Nanobody substitutions against immunity protein Imm1

The site on Imm1, an immunity protein from Paraburkholderia, poses a mixed chemical problem. Its largely helical surface sets isoleucines, valines and alanines beside acidic and polar side chains, so a binder has to cover nonpolar patches without leaving buried polar groups unpaired. Every effect described here comes from a model that predicts structures, and no binding has been measured.

Target sequence: MHIPDTSLSPVREREQAEAVAQDERQYARAFAQGQQAALTLLHPHEARAIAGISTQYIIDDDWYPVPAYGWGLDLYMAAHGLDDPCDASRDDIESFAEKLLGTAYPDAVAVCGFIGGVADVVDRL

Starting nanobody (VHH, 118 residues): QVQLVESGGGLVQAGGSLRLSCVVSGSFSIFLGMGWYRQAPGKQRELVAAINDIGRTNYVDSVKGRFTISKDNAKKTVYLQMNSLKPEDTADYFCNLKTVGRLAEDVWGQGTQVTVSS

Predicted complex (target, then binder):
Amino acid sequence: MHIPDTSLSPVREREQAEAVAQDERQYARAFAQGQQAALTLLHPHEARAIAGISTQYIIDDDWYPVPAYGWGLDLYMAAHGLDDPCDASRDDIESFAEKLLGTAYPDAVAVCGFIGGVADVVDRL
Amino acid sequence: QVQLVESGGGLVQAGGSLRLSCVVSGSFSIFLGMGWYRQAPGKQRELVAAINDIGRTNYVDSVKGRFTISKDNAKKTVYLQMNSLKPEDTADYFCNLKTVGRLAEDVWGQGTQVTVSS
Repeated sequence: MHIPDTSLSPVREREQAEAVAQDERQYARAFAQGQQAALTLLHPHEARAIAGISTQYIIDDDWYPVPAYGWGLDLYMAAHGLDDPCDASRDDIESFAEKLLGTAYPDAVAVCGFIGGVADVVDRL
Repeated sequence: QVQLVESGGGLVQAGGSLRLSCVVSGSFSIFLGMGWYRQAPGKQRELVAAINDIGRTNYVDSVKGRFTISKDNAKKTVYLQMNSLKPEDTADYFCNLKTVGRLAEDVWGQGTQVTVSS
């Protein structure tokens, strides 16, 4: 029995499912990295600051824009207590992201996963 | 395309309780969070409660201790339990979903009316 599909073809449905699966795998990897970082790499105040990023996005009701240096800028600014992006150098942002996520240019999924992993540990402490 | 459907609103006397539901349908990438907002006549929409991907919650001060947001991932549903309702809680209640990834969206429901009589 077929339900009429007026919005998506079977090919489109498979493509969307694969895209979701790819994002889920990336999120899970980054989540584990965030948990590890909160336990081994970040000072407690840095971890709390990074965990707070996720809460702010939900409350502020803003779309989450992709920063100029990928999503690593938000992590760096939170960890170092910076309010002005001009106070951060590209090299420092990229090195920080490389240390935490294994890439100088994490995308939004990786950063969200990382923040979630950090927050998971912070909430248990 | 993602759609949100709110339900559970209605008329209730002050001091009463209601449970709002928001059911998510469609495909979306990574769940970032969901929130409940409300809008009373002639007023701006305001955040009431939010829950993120790891279950962390936040509330506006006026509902703390009275309202509880929760989610059921298997049913793709977010709930707002509203206790000790006051006439000032009267509003149209909307749920909002934010996601990231290839199918990233910021989606709103059509709303469900809550009316609290004194």

Numbering runs sequentially along each chain and follows no antibody scheme. Target residues are always marked as such; all others belong to the nanobody. Each variant is made from the best design so far, called the parent, and compared with it.

Variant 1. Changing L to Y at position 32 (CDR1), A to G at 50 (CDR2) and T to N at 99 (CDR3) is predicted to be very harmful. In the parent, A50 rests against target I58, L32 grazes target I58 and C112, and T99 brushes target W63. The variant cannot be placed reliably. Removing a methyl group near target I58 or crowding that area with a ring could be responsible, but the three effects cannot be separated.

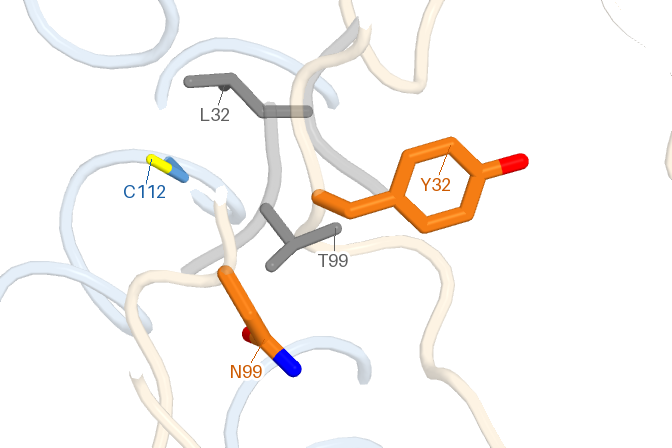
L to Y at 32 and T to N at 99 near target C112, with old side chains in gray, new ones in orange and target residues in blue. Here and below, any dashes link polar atoms that lie close in one sampled model; the text goes by what most predictions agree on, which may be fewer bonds.

Variant 2. With S to V at position 29 (CDR1) and D to N at 53 (CDR2), computed binding drops sharply. The parent's S29 hydrogen bonds to target D23, and its D53 to target Y27. Valine has no hydroxyl to offer, while asparagine stays polar but loses the charge. The model finds no dependable arrangement, and either substitution could be the cause.

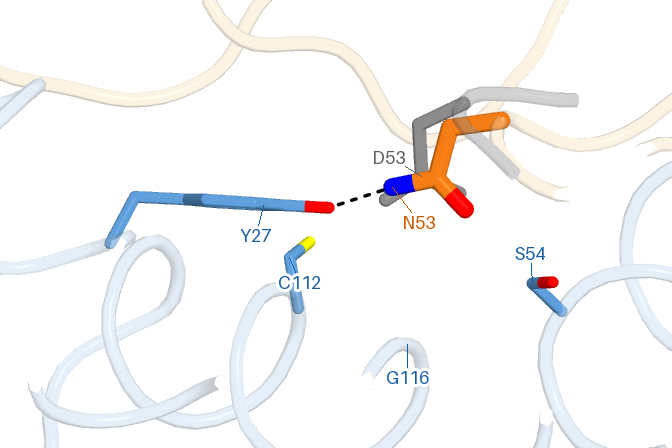
D to N at 53, with target Y27, S54, C112 and G116.

Variant 3. S to N at position 29 together with D to P at 53 is predicted to do severe harm. The same hydrogen bonds are at stake, and the binding mode is again uncertain. Asparagine can donate a hydrogen bond but is longer than serine, and proline restricts the CDR2 backbone. Neither is tested alone.

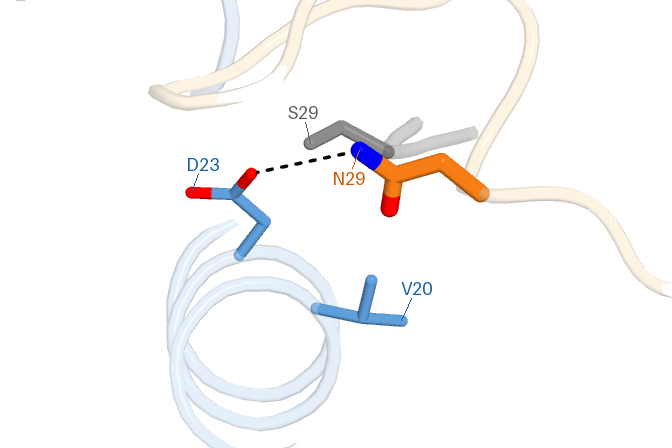
S to N at 29, with target V20 and D23.

Variant 4. Computed binding falls steeply when V goes to Y at position 100 in CDR3. The valine lies against target C112, a small, weakly polar neighbor, and the tyrosine version has no trustworthy placement. A reasonable inference is that this spot suits a compact nonpolar group and cannot take a long one with a polar tip.

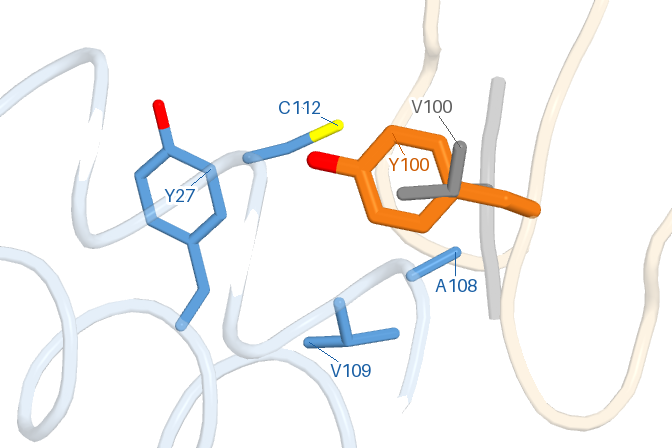
V to Y at 100, with target Y27, A108, V109 and C112.

Variant 5. F to Y at position 28 (CDR1) plus A to T at 104 (CDR3) is predicted to be helpful. Either ring at 28 only skims target V20. A104 has a marginal contact with target W63, whereas T104 sits against target Y64, and S29 now nestles against target D23 as well as hydrogen bonding to it. The added surface of threonine may contribute, though the gain belongs to the pair. This variant becomes the parent.

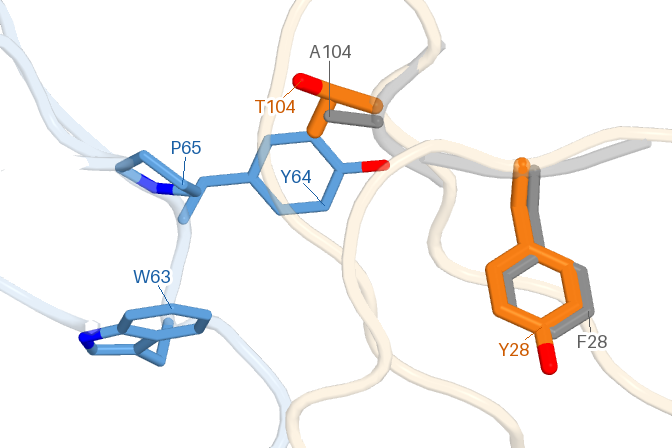
A to T at 104 and F to Y at 28, with target W63, Y64 and P65.

Variant 6. G to Y at position 101 in CDR3 sends computed binding far down. The glycine passes close to target D23 and V109, making only slight contact, and with tyrosine the complex is not predicted with confidence. The loop may need the clearance or the unusual backbone angles that glycine allows.

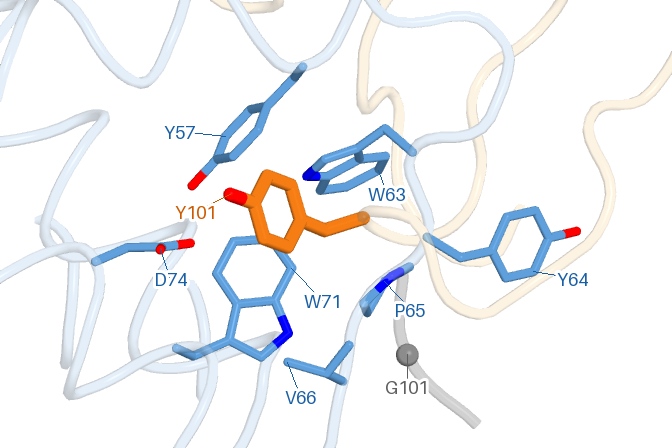
G to Y at 101, laid onto the parent's pose, with target Y57, W63, Y64, P65, V66, W71 and D74.

Variant 7. The combination of I to L at position 30 (CDR1) and D to S at 106 (CDR3) is predicted to be strongly harmful. I30 spans target D23, E24 and Y27; leucine keeps the aromatic contact and reaches target V109 but leaves both acidic residues. S106 loses the aspartate's faint contact with target W63. S29 also fits less closely against target D23, and framework Y37 loses its contact and hydrogen bond with target D61. Moving the side-chain branch at 30 may unsettle CDR1, but position 106 could share the blame.

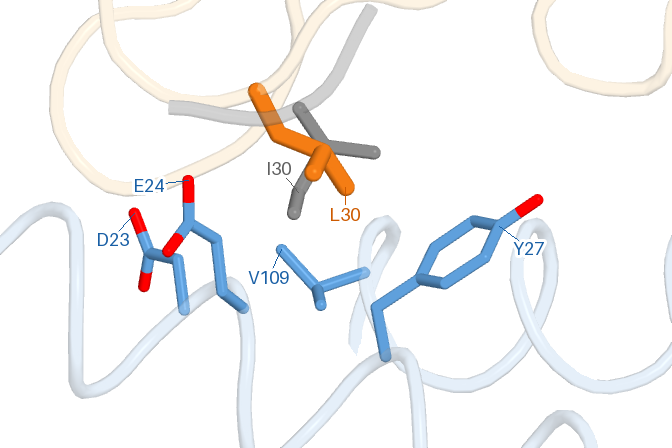
I to L at 30, with target D23, E24, Y27 and V109.

Variant 8. Y to S at position 28, S to Y at 29 and I to M at 54 (CDR2) lower computed binding greatly. Together they remove a ring near target V20, put a ring where serine bonds to target D23, and replace the branched chain lying over target G116 and A119 with a flexible one. No reliable complex emerges to show which matters most.

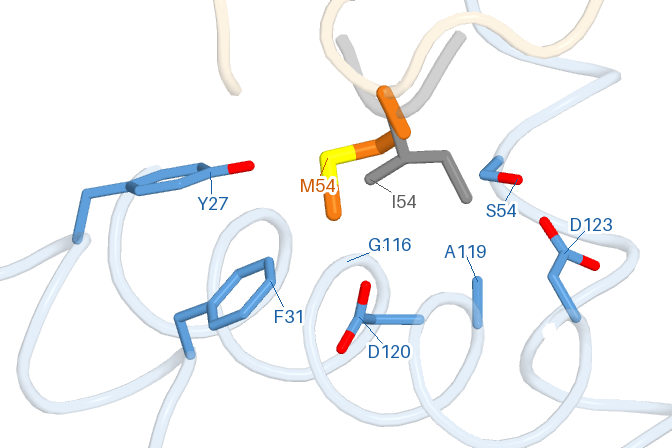
I to M at 54, laid onto the parent's pose, with target Y27, F31, S54, G116, A119, D120 and D123.

Variant 9. S to H at position 29, on its own, is predicted to be very harmful. Serine both touches and hydrogen bonds to target D23, and histidine leaves the placement unresolved despite being a possible donor. Since the variants with valine, asparagine and tyrosine here also fare poorly, the position probably needs small size as well as a donor group.

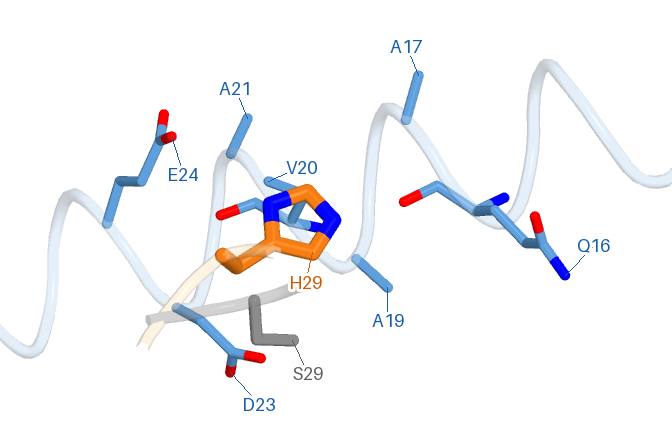
S to H at 29, laid onto the parent's pose, with target Q16, A17, A19, V20, A21, D23 and E24.

Variant 10. For G to T at position 101, computed binding goes down by a wide margin. Threonine is much smaller than tyrosine, yet it too gives no credible binding mode. This supports the inference that the loop needs glycine's flexibility or lack of a side chain as it passes target D23 and V109.

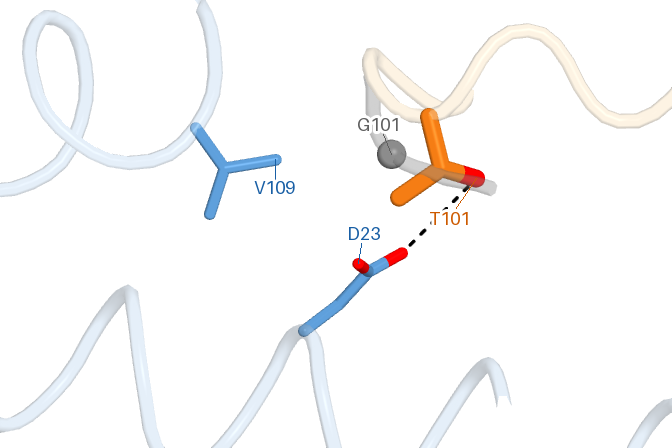
G to T at 101, with target D23 and V109.

Variant 11. Y to W at position 28, I to F at 30 and V to K at 100 are together predicted to be highly harmful. The CDR1 substitutions add bulk near target V20 and across target D23, E24 and Y27. Lysine brings length and charge to the spot where the parent's valine meets nonpolar target A108, V109 and C112. That mismatch would agree with variant 4, but the placement is uncertain and the causes are entangled.

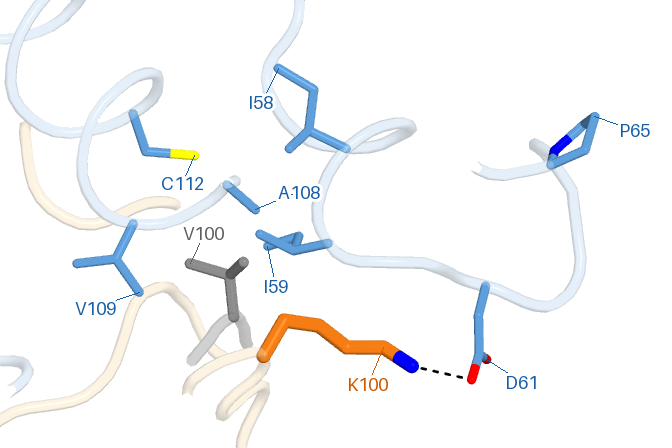
V to K at 100, with target I58, I59, D61, P65, A108, V109 and C112.

Variant 12. Replacing I with P at position 30 brings a large fall in computed binding. Proline still touches target D23, E24 and Y27, and I54 even gains a contact with target F31, so the contacts do not explain the result. Proline's shorter reach or its constraint on the backbone may be involved.

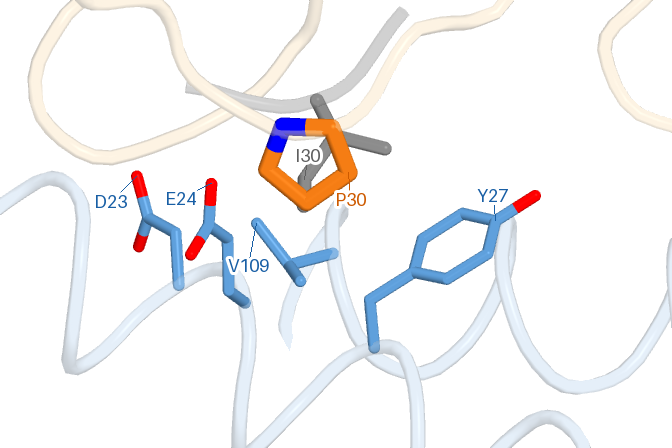
I to P at 30, with target D23, E24, Y27 and V109.

Variant 13. D to F at position 53 is predicted to help. The hydrogen bond to target Y27 gives way to a ring lying against target C112 and I115. The nanobody shifts, and R102 gains a salt bridge to target D23, while L32 leaves target C112 and Y37 loses its interactions with target D61. Covering nonpolar surface with a ring appears to be worth more than the old polar bond, which suggests that losing that bond does not by itself explain variants 2 and 3. F53 is carried into the new parent.

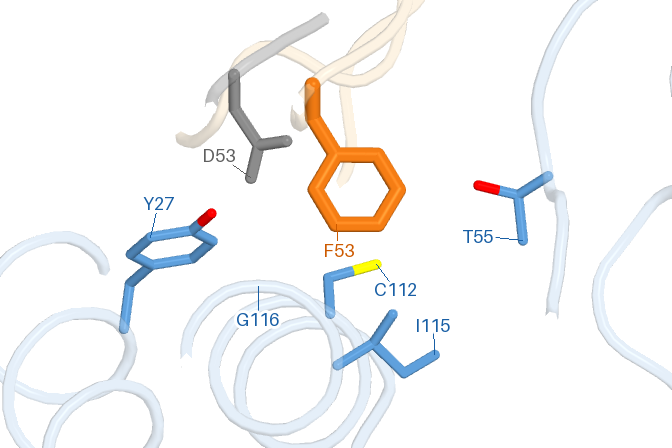
D to F at 53, with target Y27, T55, C112, I115 and G116.

Variant 14. G to M at position 33 (CDR1) with N to M at 58 (CDR2) is predicted to be harmless, leaving computed binding about level. M33 reaches target I58, where glycine makes no steady contact, and V100 gains contact with target V109. However, M58 only grazes target I58 and I59, whereas asparagine sits against the latter. Gains and losses may cancel, and the parent is retained.

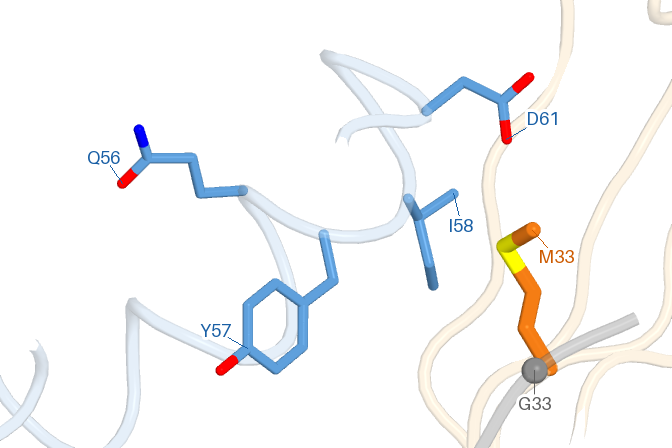
G to M at 33, with target Q56, Y57, I58 and D61.

Variant 15. Computed binding goes up with G to T at position 33, G to D at 55 (CDR2) and E to S at 105 (CDR3). T33 meets target I58, while positions 55 and 105 have no steady target contact before or after. The nanobody shifts so that L32 also lies against target I58 and N52 touches and hydrogen bonds to target T55, although K98 leaves target W63. Fuller coverage of that isoleucine is a plausible reason, but indirect effects from the other two substitutions cannot be excluded. All three pass into the parent.

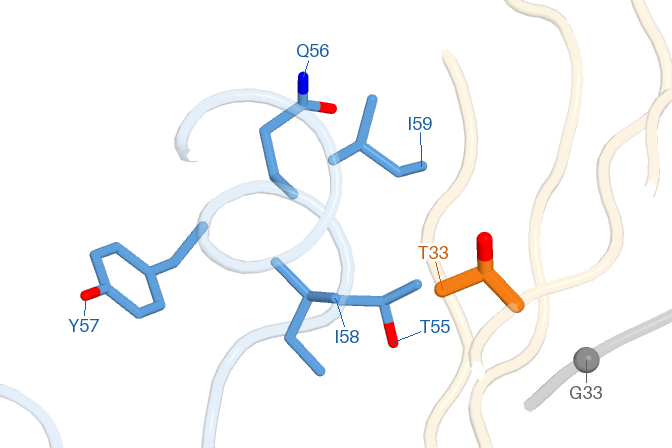
G to T at 33, with target T55, Q56, Y57, I58 and I59.

Variant 16. L to S at position 32 and T to A at 33 are predicted to be very harmful as a pair. Both smaller residues leave target I58: S32 makes a backbone hydrogen bond to target T55, and A33 contacts target Q56. As the nanobody shifts, N52 and F53 also lose target I58, and R56 loses its backbone hydrogen bond to target T55. New contacts from F53 to target T55 and from V100 to target V109 apparently cannot make up for uncovering the isoleucine.

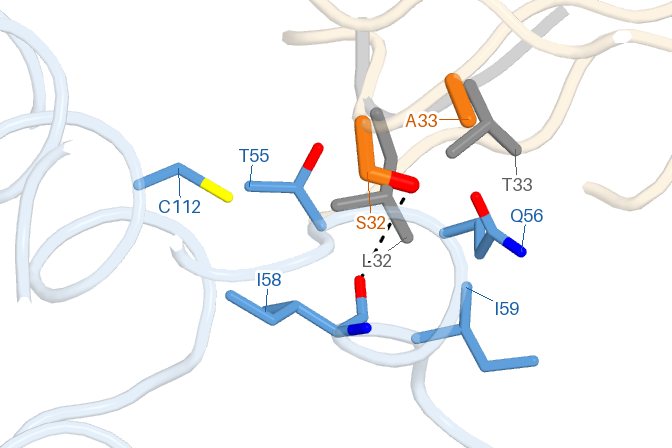
L to S at 32 and T to A at 33, with target T55, Q56, I58, I59 and C112.

The best design overall is variant 15, which carries Y28, T33, F53, D55, T104 and S105. Its interface is modelled with confidence, and its predicted binding is far better than that of the starting nanobody.

Final sequence: QVQLVESGGGLVQAGGSLRLSCVVSGSYSIFLTMGWYRQAPGKQRELVAAINFIDRTNYVDSVKGRFTISKDNAKKTVYLQMNSLKPEDTADYFCNLKTVGRLTSDVWGQGTQVTVSS

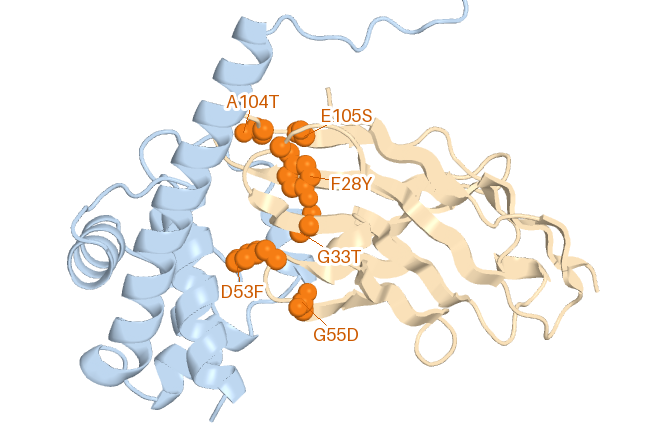
The whole final complex, with the target in pale blue, the nanobody in pale orange and side chains that differ from the start as orange spheres.

Against this target, the predictions favor nonpolar coverage of target I58, supplied by L32, T33, N52 and F53, with the aromatic ring at 53 extending to target C112 and I115. They also favor a small hydroxyl side chain at 29 for target D23, isoleucine at 30 across target D23, E24 and Y27, a compact nonpolar residue at 100 near target A108, and glycine at 101.

Other contacts support the modelled interface without being tested individually. R102 and R56 form salt bridges with target D23 and D123, respectively, and N52 and N58 hydrogen bond to target T55 and Q56. Aliphatic L47 meets target I59, I54 meets target I53 and A119, and L103 meets target Q16 and V20.

The predictions argue against enlarging 29 or 100, adding a side chain at 101, placing proline at 30, and shrinking 32 and 33 together so that target I58 is left uncovered.